Biochemist: The target is a helix-turn-helix protein from Micromonosporaceae, possibly one domain of it. The site mixes arginines and acidic groups with exposed hydrophobic side chains. How does a nanobody cover the greasy parts without stranding a charge?

The target sequence is MSGNLPTPYAELADIIASLPLLLREARRTRRLSLRAAAKELGMSFSTVSRIEAGDDCALSNAIAVLRWLDRMPIGGAS

The starting nanobody, numbered sequentially along the chain, is EVQLVESGGGLVQAGGSLRLSCVASGIDIGDEAMAWYRQPPGNERDWVATIDGDDTDYADSVKGRFTVSRDNAKNTLYLQMNSLEPEDTATYYCWDHDNNIWGQGTLVTVSS

A model of the two together, with the target as the first chain:
Amino acid sequence: MSGNLPTPYAELADIIASLPLLLREARRTRRLSLRAAAKELGMSFSTVSRIEAGDDCALSNAIAVLRWLDRMPIGGAS
Amino acid sequence: EVQLVESGGGLVQAGGSLRLSCVASGIDIGDEAMAWYRQPPGNERDWVATIDGDDTDYADSVKGRFTVSRDNAKNTLYLQMNSLEPEDTATYYCWDHDNNIWGQGTLVTVSS
């Protein structure tokens, strides 16, 4: 098997490792300021900023970001 | 092209003060969420402070000792560091959150 066949756990780990990029891109796509995104996420603006910087975050924050990423329809891509 | 240049680092005795500067070009810092980070020797990068508009927030370890501010006319972000401790020894970086741009850092060494 080539090394390019990821397991479900490997795919999840890749998503988690990409949270800073995913949050930044979704916030930009949704045209949300840092403060507006923080309000939607239920976090302080500095917590959102730290996640986008690549800092470690609490699991509850990672879960909140993942659920927030999943909420909006991404045009035709569902 | 966005560039951030930190300065003001150096050697200071415990209990002393320093003010770090971060001069920005290619952006108007008044429109940006900005932050200070630090990386102690041999350790991971730590968040220090964030400023967005008039709002600021600080890591617990620096609250009451450090103040982030900016001068929009000089396009400069500042970090006033008071009551310095040896544990504050690190390379300090400014970060433009919205553009995801880091400066090259300025070294602060606090001697006991």
């Amino acid at each position: 098997m080539s090394g390019n066949l990821p397991t479900p756990y490997a795919e999840l780990a890749d998503i988690i490792a990409s949270l800073p990029l995913l949050l930044r891109e979704a916030r930009r796509t949704r045209r949300l300021s840092l403060r507006a995104a923080a309000k939607e996420l239920g976090m302080s603006f500095s917590t959102v900023s730290r996640i986008e910087a690549g800092d470690d975050c609490a699991l509850s924050n990672a879960i909140a970001v993942l659920r927030w990423l999943d909420r909006m329809p991404i045009g035709g891509a569902s | 092209e966005v560039q951030l240049v930190e300065s003001g680092g150096g050697l200071v005795q415990a209990g002393g003060s320093l003010r770090l500067s971060c001069v920005a070009s290619g952006i108007d810092i008044g429109d940006e969420a900005m932050a200070w980070y630090r990386q102690p020797p041999g350790n991971e990068r730590d968040w220090v402070a964030t400023i967005d508009g008039d709002d600021t927030d600080y890591a617990d370890s620096v609250k009451g000792r450090f103040t982030v501010s900016r001068d929009n006319a000089k396009n400069t972000l500042y970090l006033q560091m008071n009551s310095l401790e040896p544990e504050d020894t690190a390379t300090y970086y400014c970060w433009d959150h919205d553009n995801n741009i880091w400066g090259q850092g300025t070294l602060v060494t606090v001697s006991s």

Structural biologist: Every structure and verdict on binding here is computed, not measured.

Biochemist: The first round changes the binder's D to T at position 57 in CDR2. The aspartate rests on target F45 and hydrogen-bonds to target S46. Is the variant a stronger binder?

Structural biologist: No, it is predicted to be weaker, with no reliable pose. A branched side chain may fit poorly here, but that is a guess.

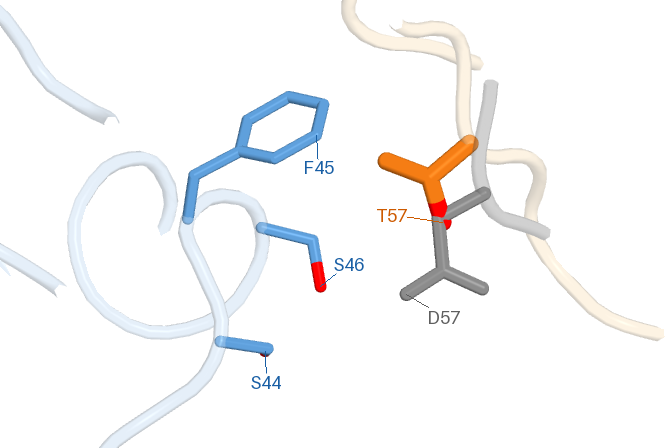
D to T at position 57 near target F45 and S46, with the old side chain gray, the new orange and target residues blue. Dashes in these pictures mark polar contacts in a single prediction; the discussion ignores those that don't recur across predictions.

Biochemist: Suppose we take D to E at position 55, T to N at 56, D to A at 57 and N to D at 99. The three CDR2 residues touch target F45, binder D55 pairs with target R35, and N99 grazes target R28. An upgrade?

Structural biologist: No, a predicted downgrade. The complex is too uncertain to single out a cause.

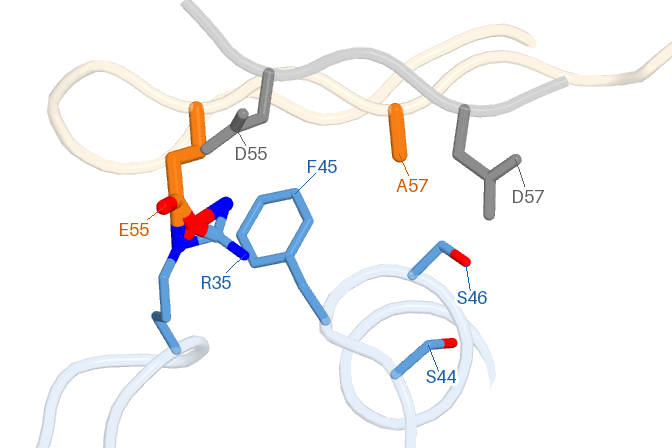
D to E at 55 and D to A at 57, near target R35, F45 and S46.

Biochemist: Try D to V at position 57 with, in CDR3, W to R at 95, H to Y at 97 and N to E at 100. W95 lies against target E52 and A53, H97 hydrogen-bonds to target E52, and N100 meets target R24. Does that hurt?

Structural biologist: Yes, predicted binding suffers badly, and no convincing pose emerges. Disturbing several contacts together may be too much.

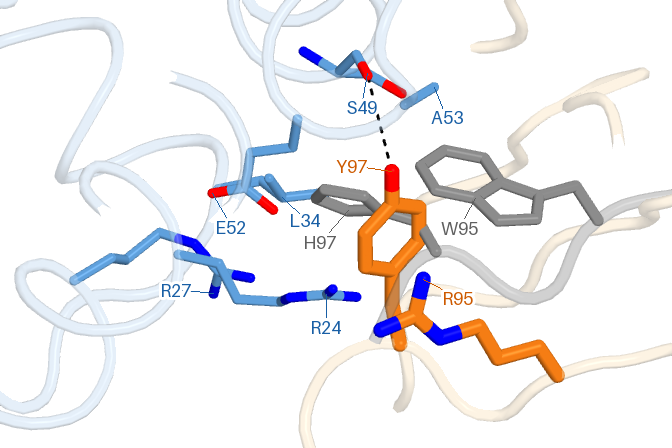
H to Y at 97 and W to R at 95, near target R24, E52 and A53.

Biochemist: Would D to E at position 98 with N to G at 100 be preferred? D98's backbone hydrogen-bonds to target R28, and N100 leans on target R24.

Structural biologist: No, the running best is expected to bind better. E98 gains a salt bridge with target R27, but G100 hardly reaches target R24, and H97 loses its backbone bond to that arginine. Those losses may outweigh the new pairing.

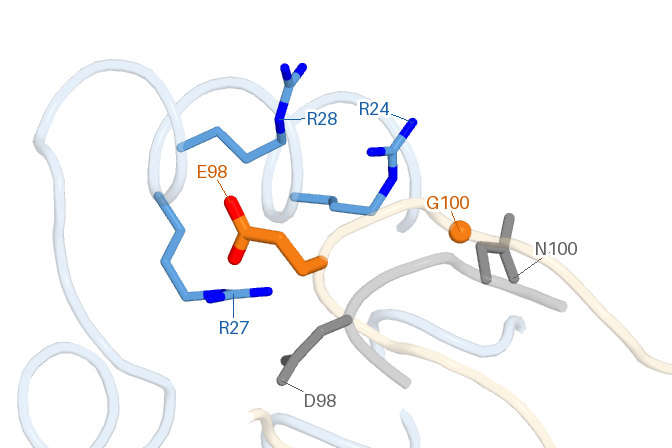
D to E at 98 and N to G at 100, near target R24, R27 and R28.

Biochemist: Is complex formation favored by D to S at position 98 alone, where that bond to target R28 sits?

Structural biologist: It is predicted to be unaffected. Serine merely brushes target R24, so the aspartate and its bond seem dispensable.

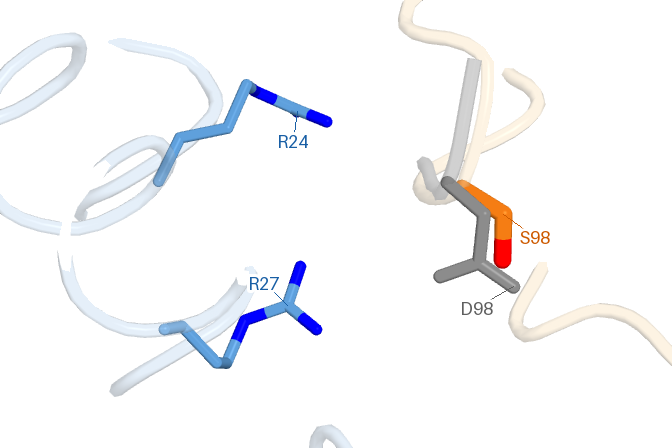
D to S at 98, near target R24 and R27.

Biochemist: Take A to T at position 33 in CDR1, which grazes target L34, and D to T at 55, the partner of target R35. Stronger?

Structural biologist: No, equivalent in the prediction. T33 settles against target L34, and T55 keeps the contact with target F45. Binder D52 takes over the salt bridge to target R35, perhaps compensating.

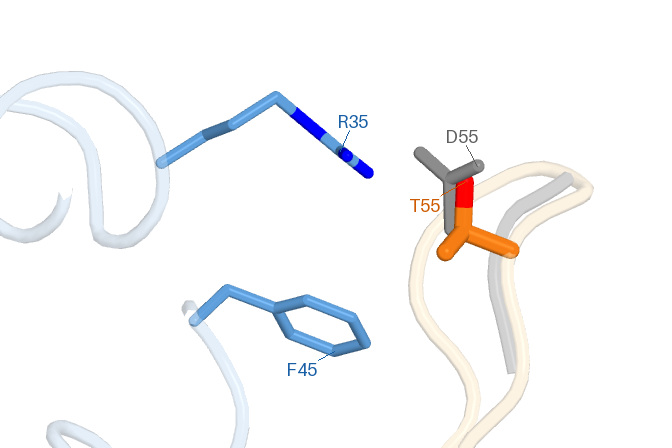
D to T at 55, near target R35 and F45.

Biochemist: Suppose we swap A to Y at position 33, beside target L34, and N to Q at 100, against target R24. An upgrade?

Structural biologist: No, a large predicted downgrade, without a trustworthy pose. Tyrosine may be too big, though the glutamine could contribute.

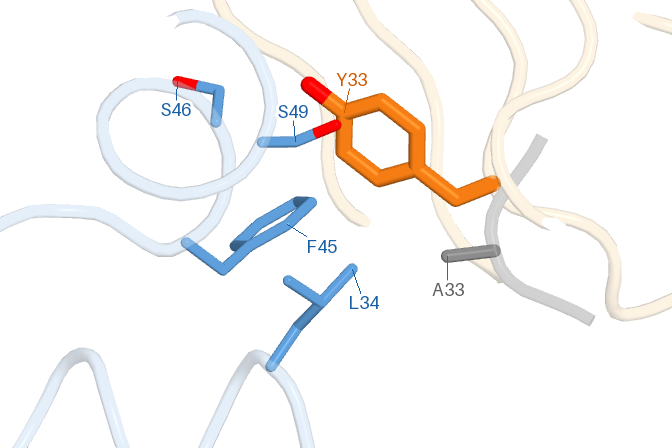
A to Y at 33, near target L34, F45 and S49.

Biochemist: Does T to I at position 56, at the edge of target F45, with D to K at 98, by target R28, hurt binding?

Structural biologist: No, it is predicted to help, and this becomes the running best. I56 still only skims target F45, K98's backbone bonds to target R24, and binder T50 now meets target S46. These small shifts don't clearly explain the gain or assign it to either substitution.

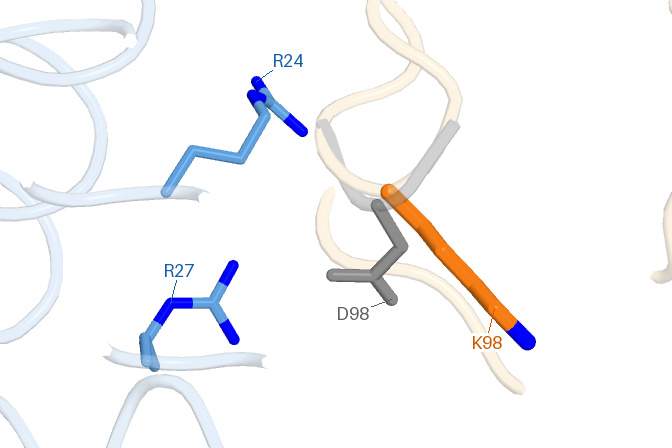
D to K at 98, near target R24 and R27.

Biochemist: Would N to W at position 100, against target R24, be preferred?

Structural biologist: No, the running best is predicted to bind far better. Tryptophan reaches target P20 and L21 and bonds to target E52's backbone. But binder Y37 and R45 lose their polar links to target D55, suggesting that the bulky ring unsettles the fit.

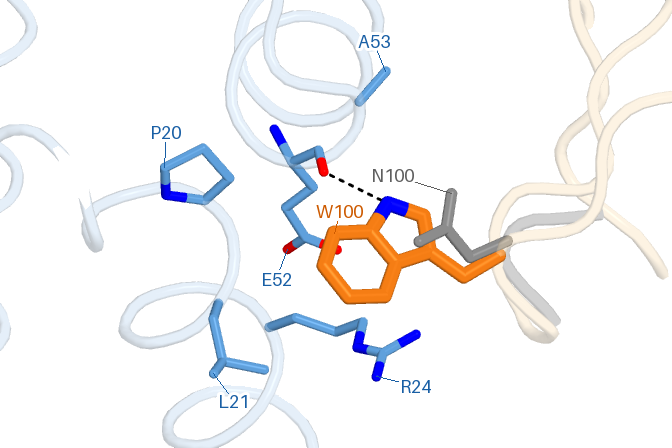
N to W at 100, near target P20, L21, R24 and E52.

Biochemist: Is complex formation favored by D to A at position 57 alone? The aspartate contacts target F45 and S46.

Structural biologist: Favored, by the prediction, so we carry it forward. Alanine keeps the contact with target F45, while binder A33 closes onto target L34 and T50 hydrogen-bonds to target S49. Some other hydrogen bonds go, but a small, uncharged group may let the surfaces settle. Its earlier appearance came with other substitutions and a different background.

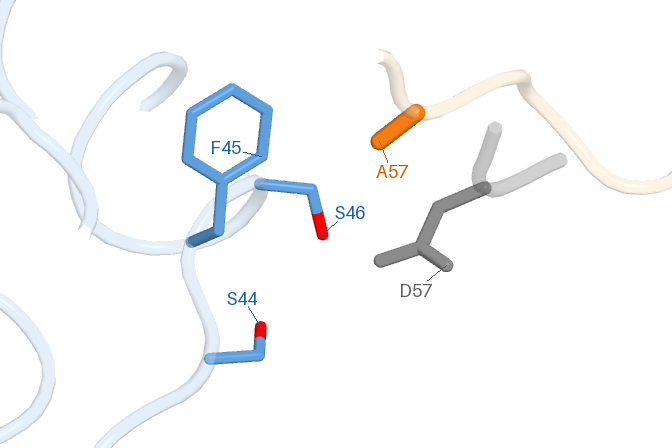
D to A at 57, near target F45 and S46.

Biochemist: Consider T to D at position 50, A to T at 57, W to F at 95 and N to T at 100. T50 and A57 touch target F45, W95 covers target E52 and A53, and N100 meets target R24. Stronger?

Structural biologist: No, predicted to be much weaker. T57 bonds to target R35, but binder Y37 leaves target D55 for new partners, and D52 leaves target F45. Putting D50's charge beside that ring may be costly, though nothing isolates it.

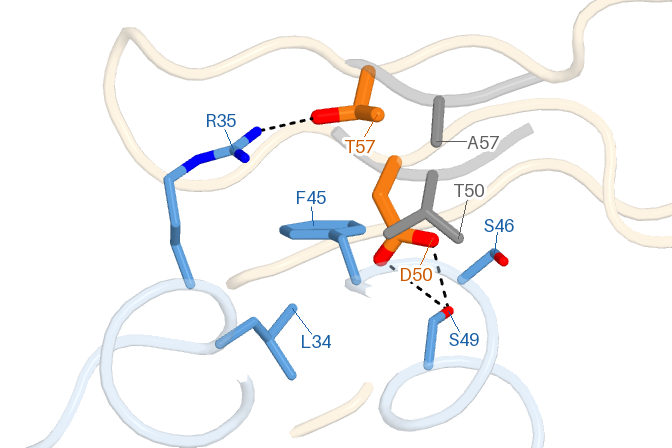
T to D at 50 and A to T at 57, near target R35, F45 and S49.

Biochemist: With A57 in place, would N to W at position 100, still against target R24, be an upgrade?

Structural biologist: No, again a large predicted downgrade. It covers target P20, L21 and R24, while binder W95 loses touch with that arginine. Bulk is a plausible cause, though the contacts hardly explain so large a drop.

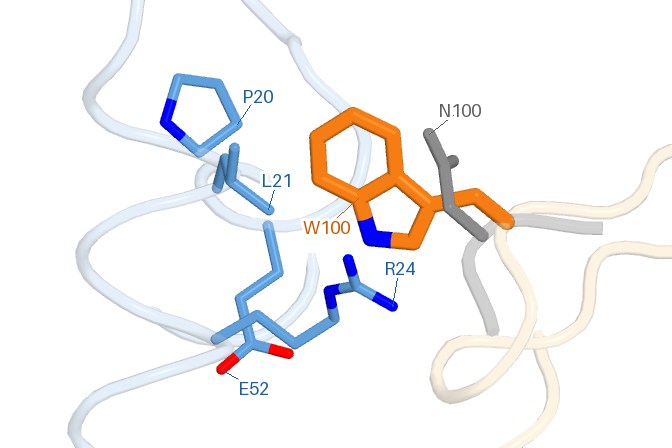
N to W at 100, near target P20, L21 and R24.

Biochemist: Does W to F at position 95 with N to M at 100 hurt? Both old residues touch target R24, and W95 also covers target E52 and A53.

Structural biologist: No, predicted binding is essentially unchanged. F95 keeps target E52 and A53, M100 reaches target P20 and L21, and binder E32 forms salt bridges with target R24 and R27. Flexible methionine may fit where tryptophan doesn't, but the running best stays.

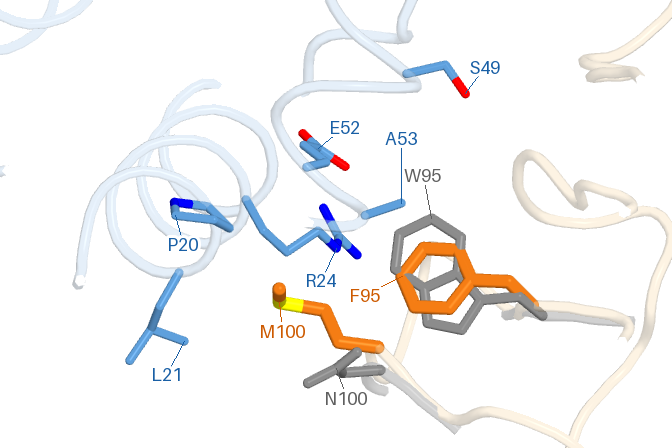
W to F at 95 and N to M at 100, near target P20, R24, E52 and A53.

Biochemist: Would those same two substitutions be preferred alongside D to Q at position 52 and N to S at 99? D52 touches target F45 and bonds to target L34's backbone, while N99 has no lasting contact.

Structural biologist: Yes, this is expected to bind better and becomes the running best. Q52 keeps those contacts and adds target S33, and E32's salt bridges appear again. The two added substitutions tip the balance. Since S99 stays clear of the target, I suspect glutamine, which hydrogen-bonds without bringing charge to a hydrophobic patch.

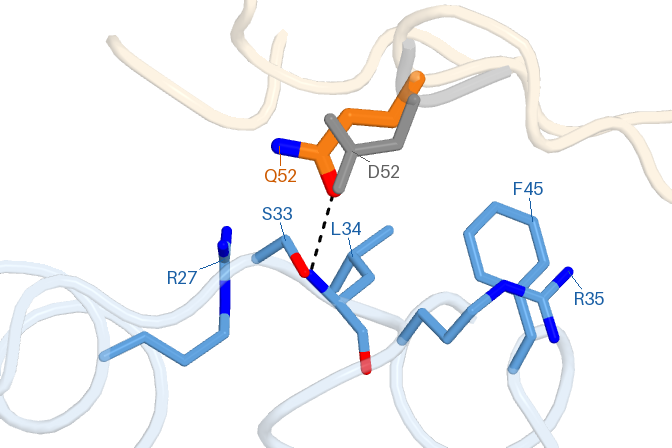
D to Q at 52, near target S33, L34 and F45.

Biochemist: Is complex formation favored by T to R at position 50 and F to L at 95? T50 touches target F45 and bonds to target S49, while F95 covers target E52 and A53.

Structural biologist: Strongly disfavored in the prediction, with no dependable pose. Arginine may crowd the interface, or losing the aromatic ring may matter.

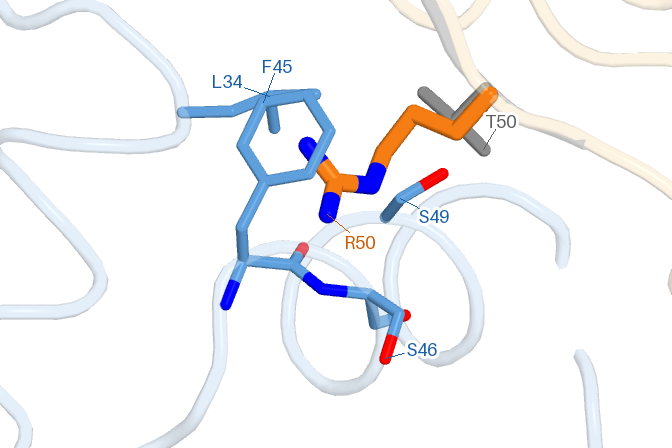
T to R at 50, with the variant laid onto the earlier design's pose, near target F45, S46 and S49.

Biochemist: Is I to V at position 56, on the fringe of target F45, stronger?

Structural biologist: No, computed binding is equivalent, so isoleucine stays. Valine makes the same glancing contact, suggesting the extra carbon does little.

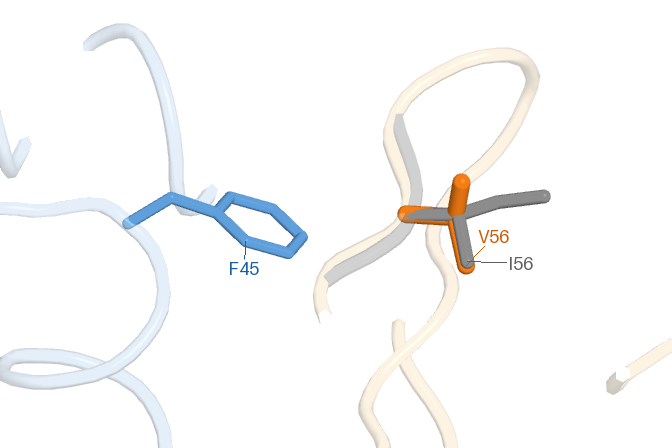
I to V at 56, near target F45.

Biochemist: Suppose we take A to L at position 35, T to N at 50, I to T at 56 and K to N at 98. T50 bonds to target S49, while A35, I56 and K98 graze target S49, F45 and R24, respectively. An upgrade?

Structural biologist: No, a large predicted downgrade, and the pose is uncertain. Crowding around target S49 is possible, but the substitutions can't be separated.

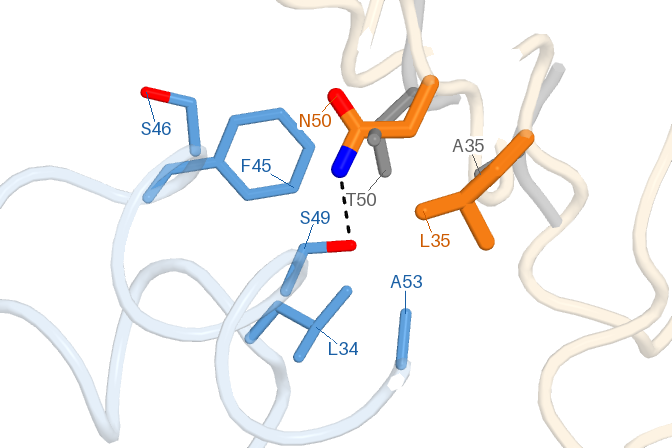
T to N at 50 and A to L at 35, near target F45, S46 and S49.

Biochemist: Which design is best overall?

Structural biologist: The one carrying Q52, I56, A57, F95, K98, S99 and M100. It is predicted to bind far better than the start, with a confidently modelled interface.

Its sequence is EVQLVESGGGLVQAGGSLRLSCVASGIDIGDEAMAWYRQPPGNERDWVATIQGDDIAYADSVKGRFTVSRDNAKNTLYLQMNSLEPEDTATYYCFDHKSMIWGQGTLVTVSS

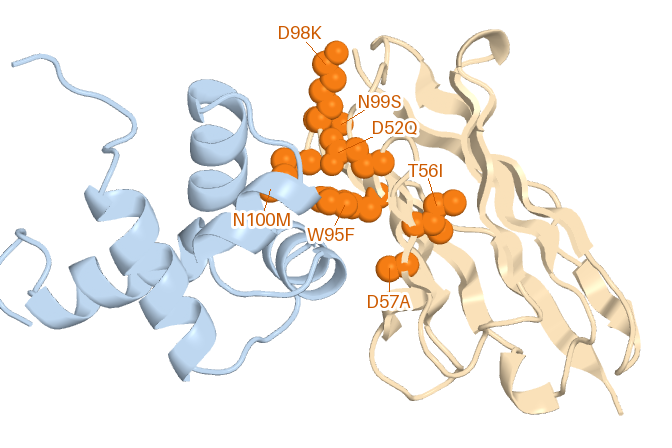
The whole final complex, with the target pale blue, the binder pale orange and side chains that differ from the start as orange spheres.

Biochemist: So what does this target want from a binder?

Structural biologist: The predictions favor mostly uncharged side chains around target F45 and L34: alanine at 57, a small residue at 33, threonine at 50 bonding to target S49, and glutamine at 52. Acids nearby meet the arginines, binder E32 pairing with target R24 and R27, and binder D55 with target R35.

An aromatic at 95 covers target E52 and A53, H97 hydrogen-bonds to target S49 and E52, and methionine at 100 fits against target P20 and R24. In the framework, Y37 bonds to target D55 and W47 rests on target S46 and R50.

The predictions argue against tryptophan at 100 and, less firmly, threonine at 57. Replacing T50 or H97, or adding bulk at 33 or 35, also looks risky, though those changes only ever come with others. Extra contacts alone don't ensure better predicted binding.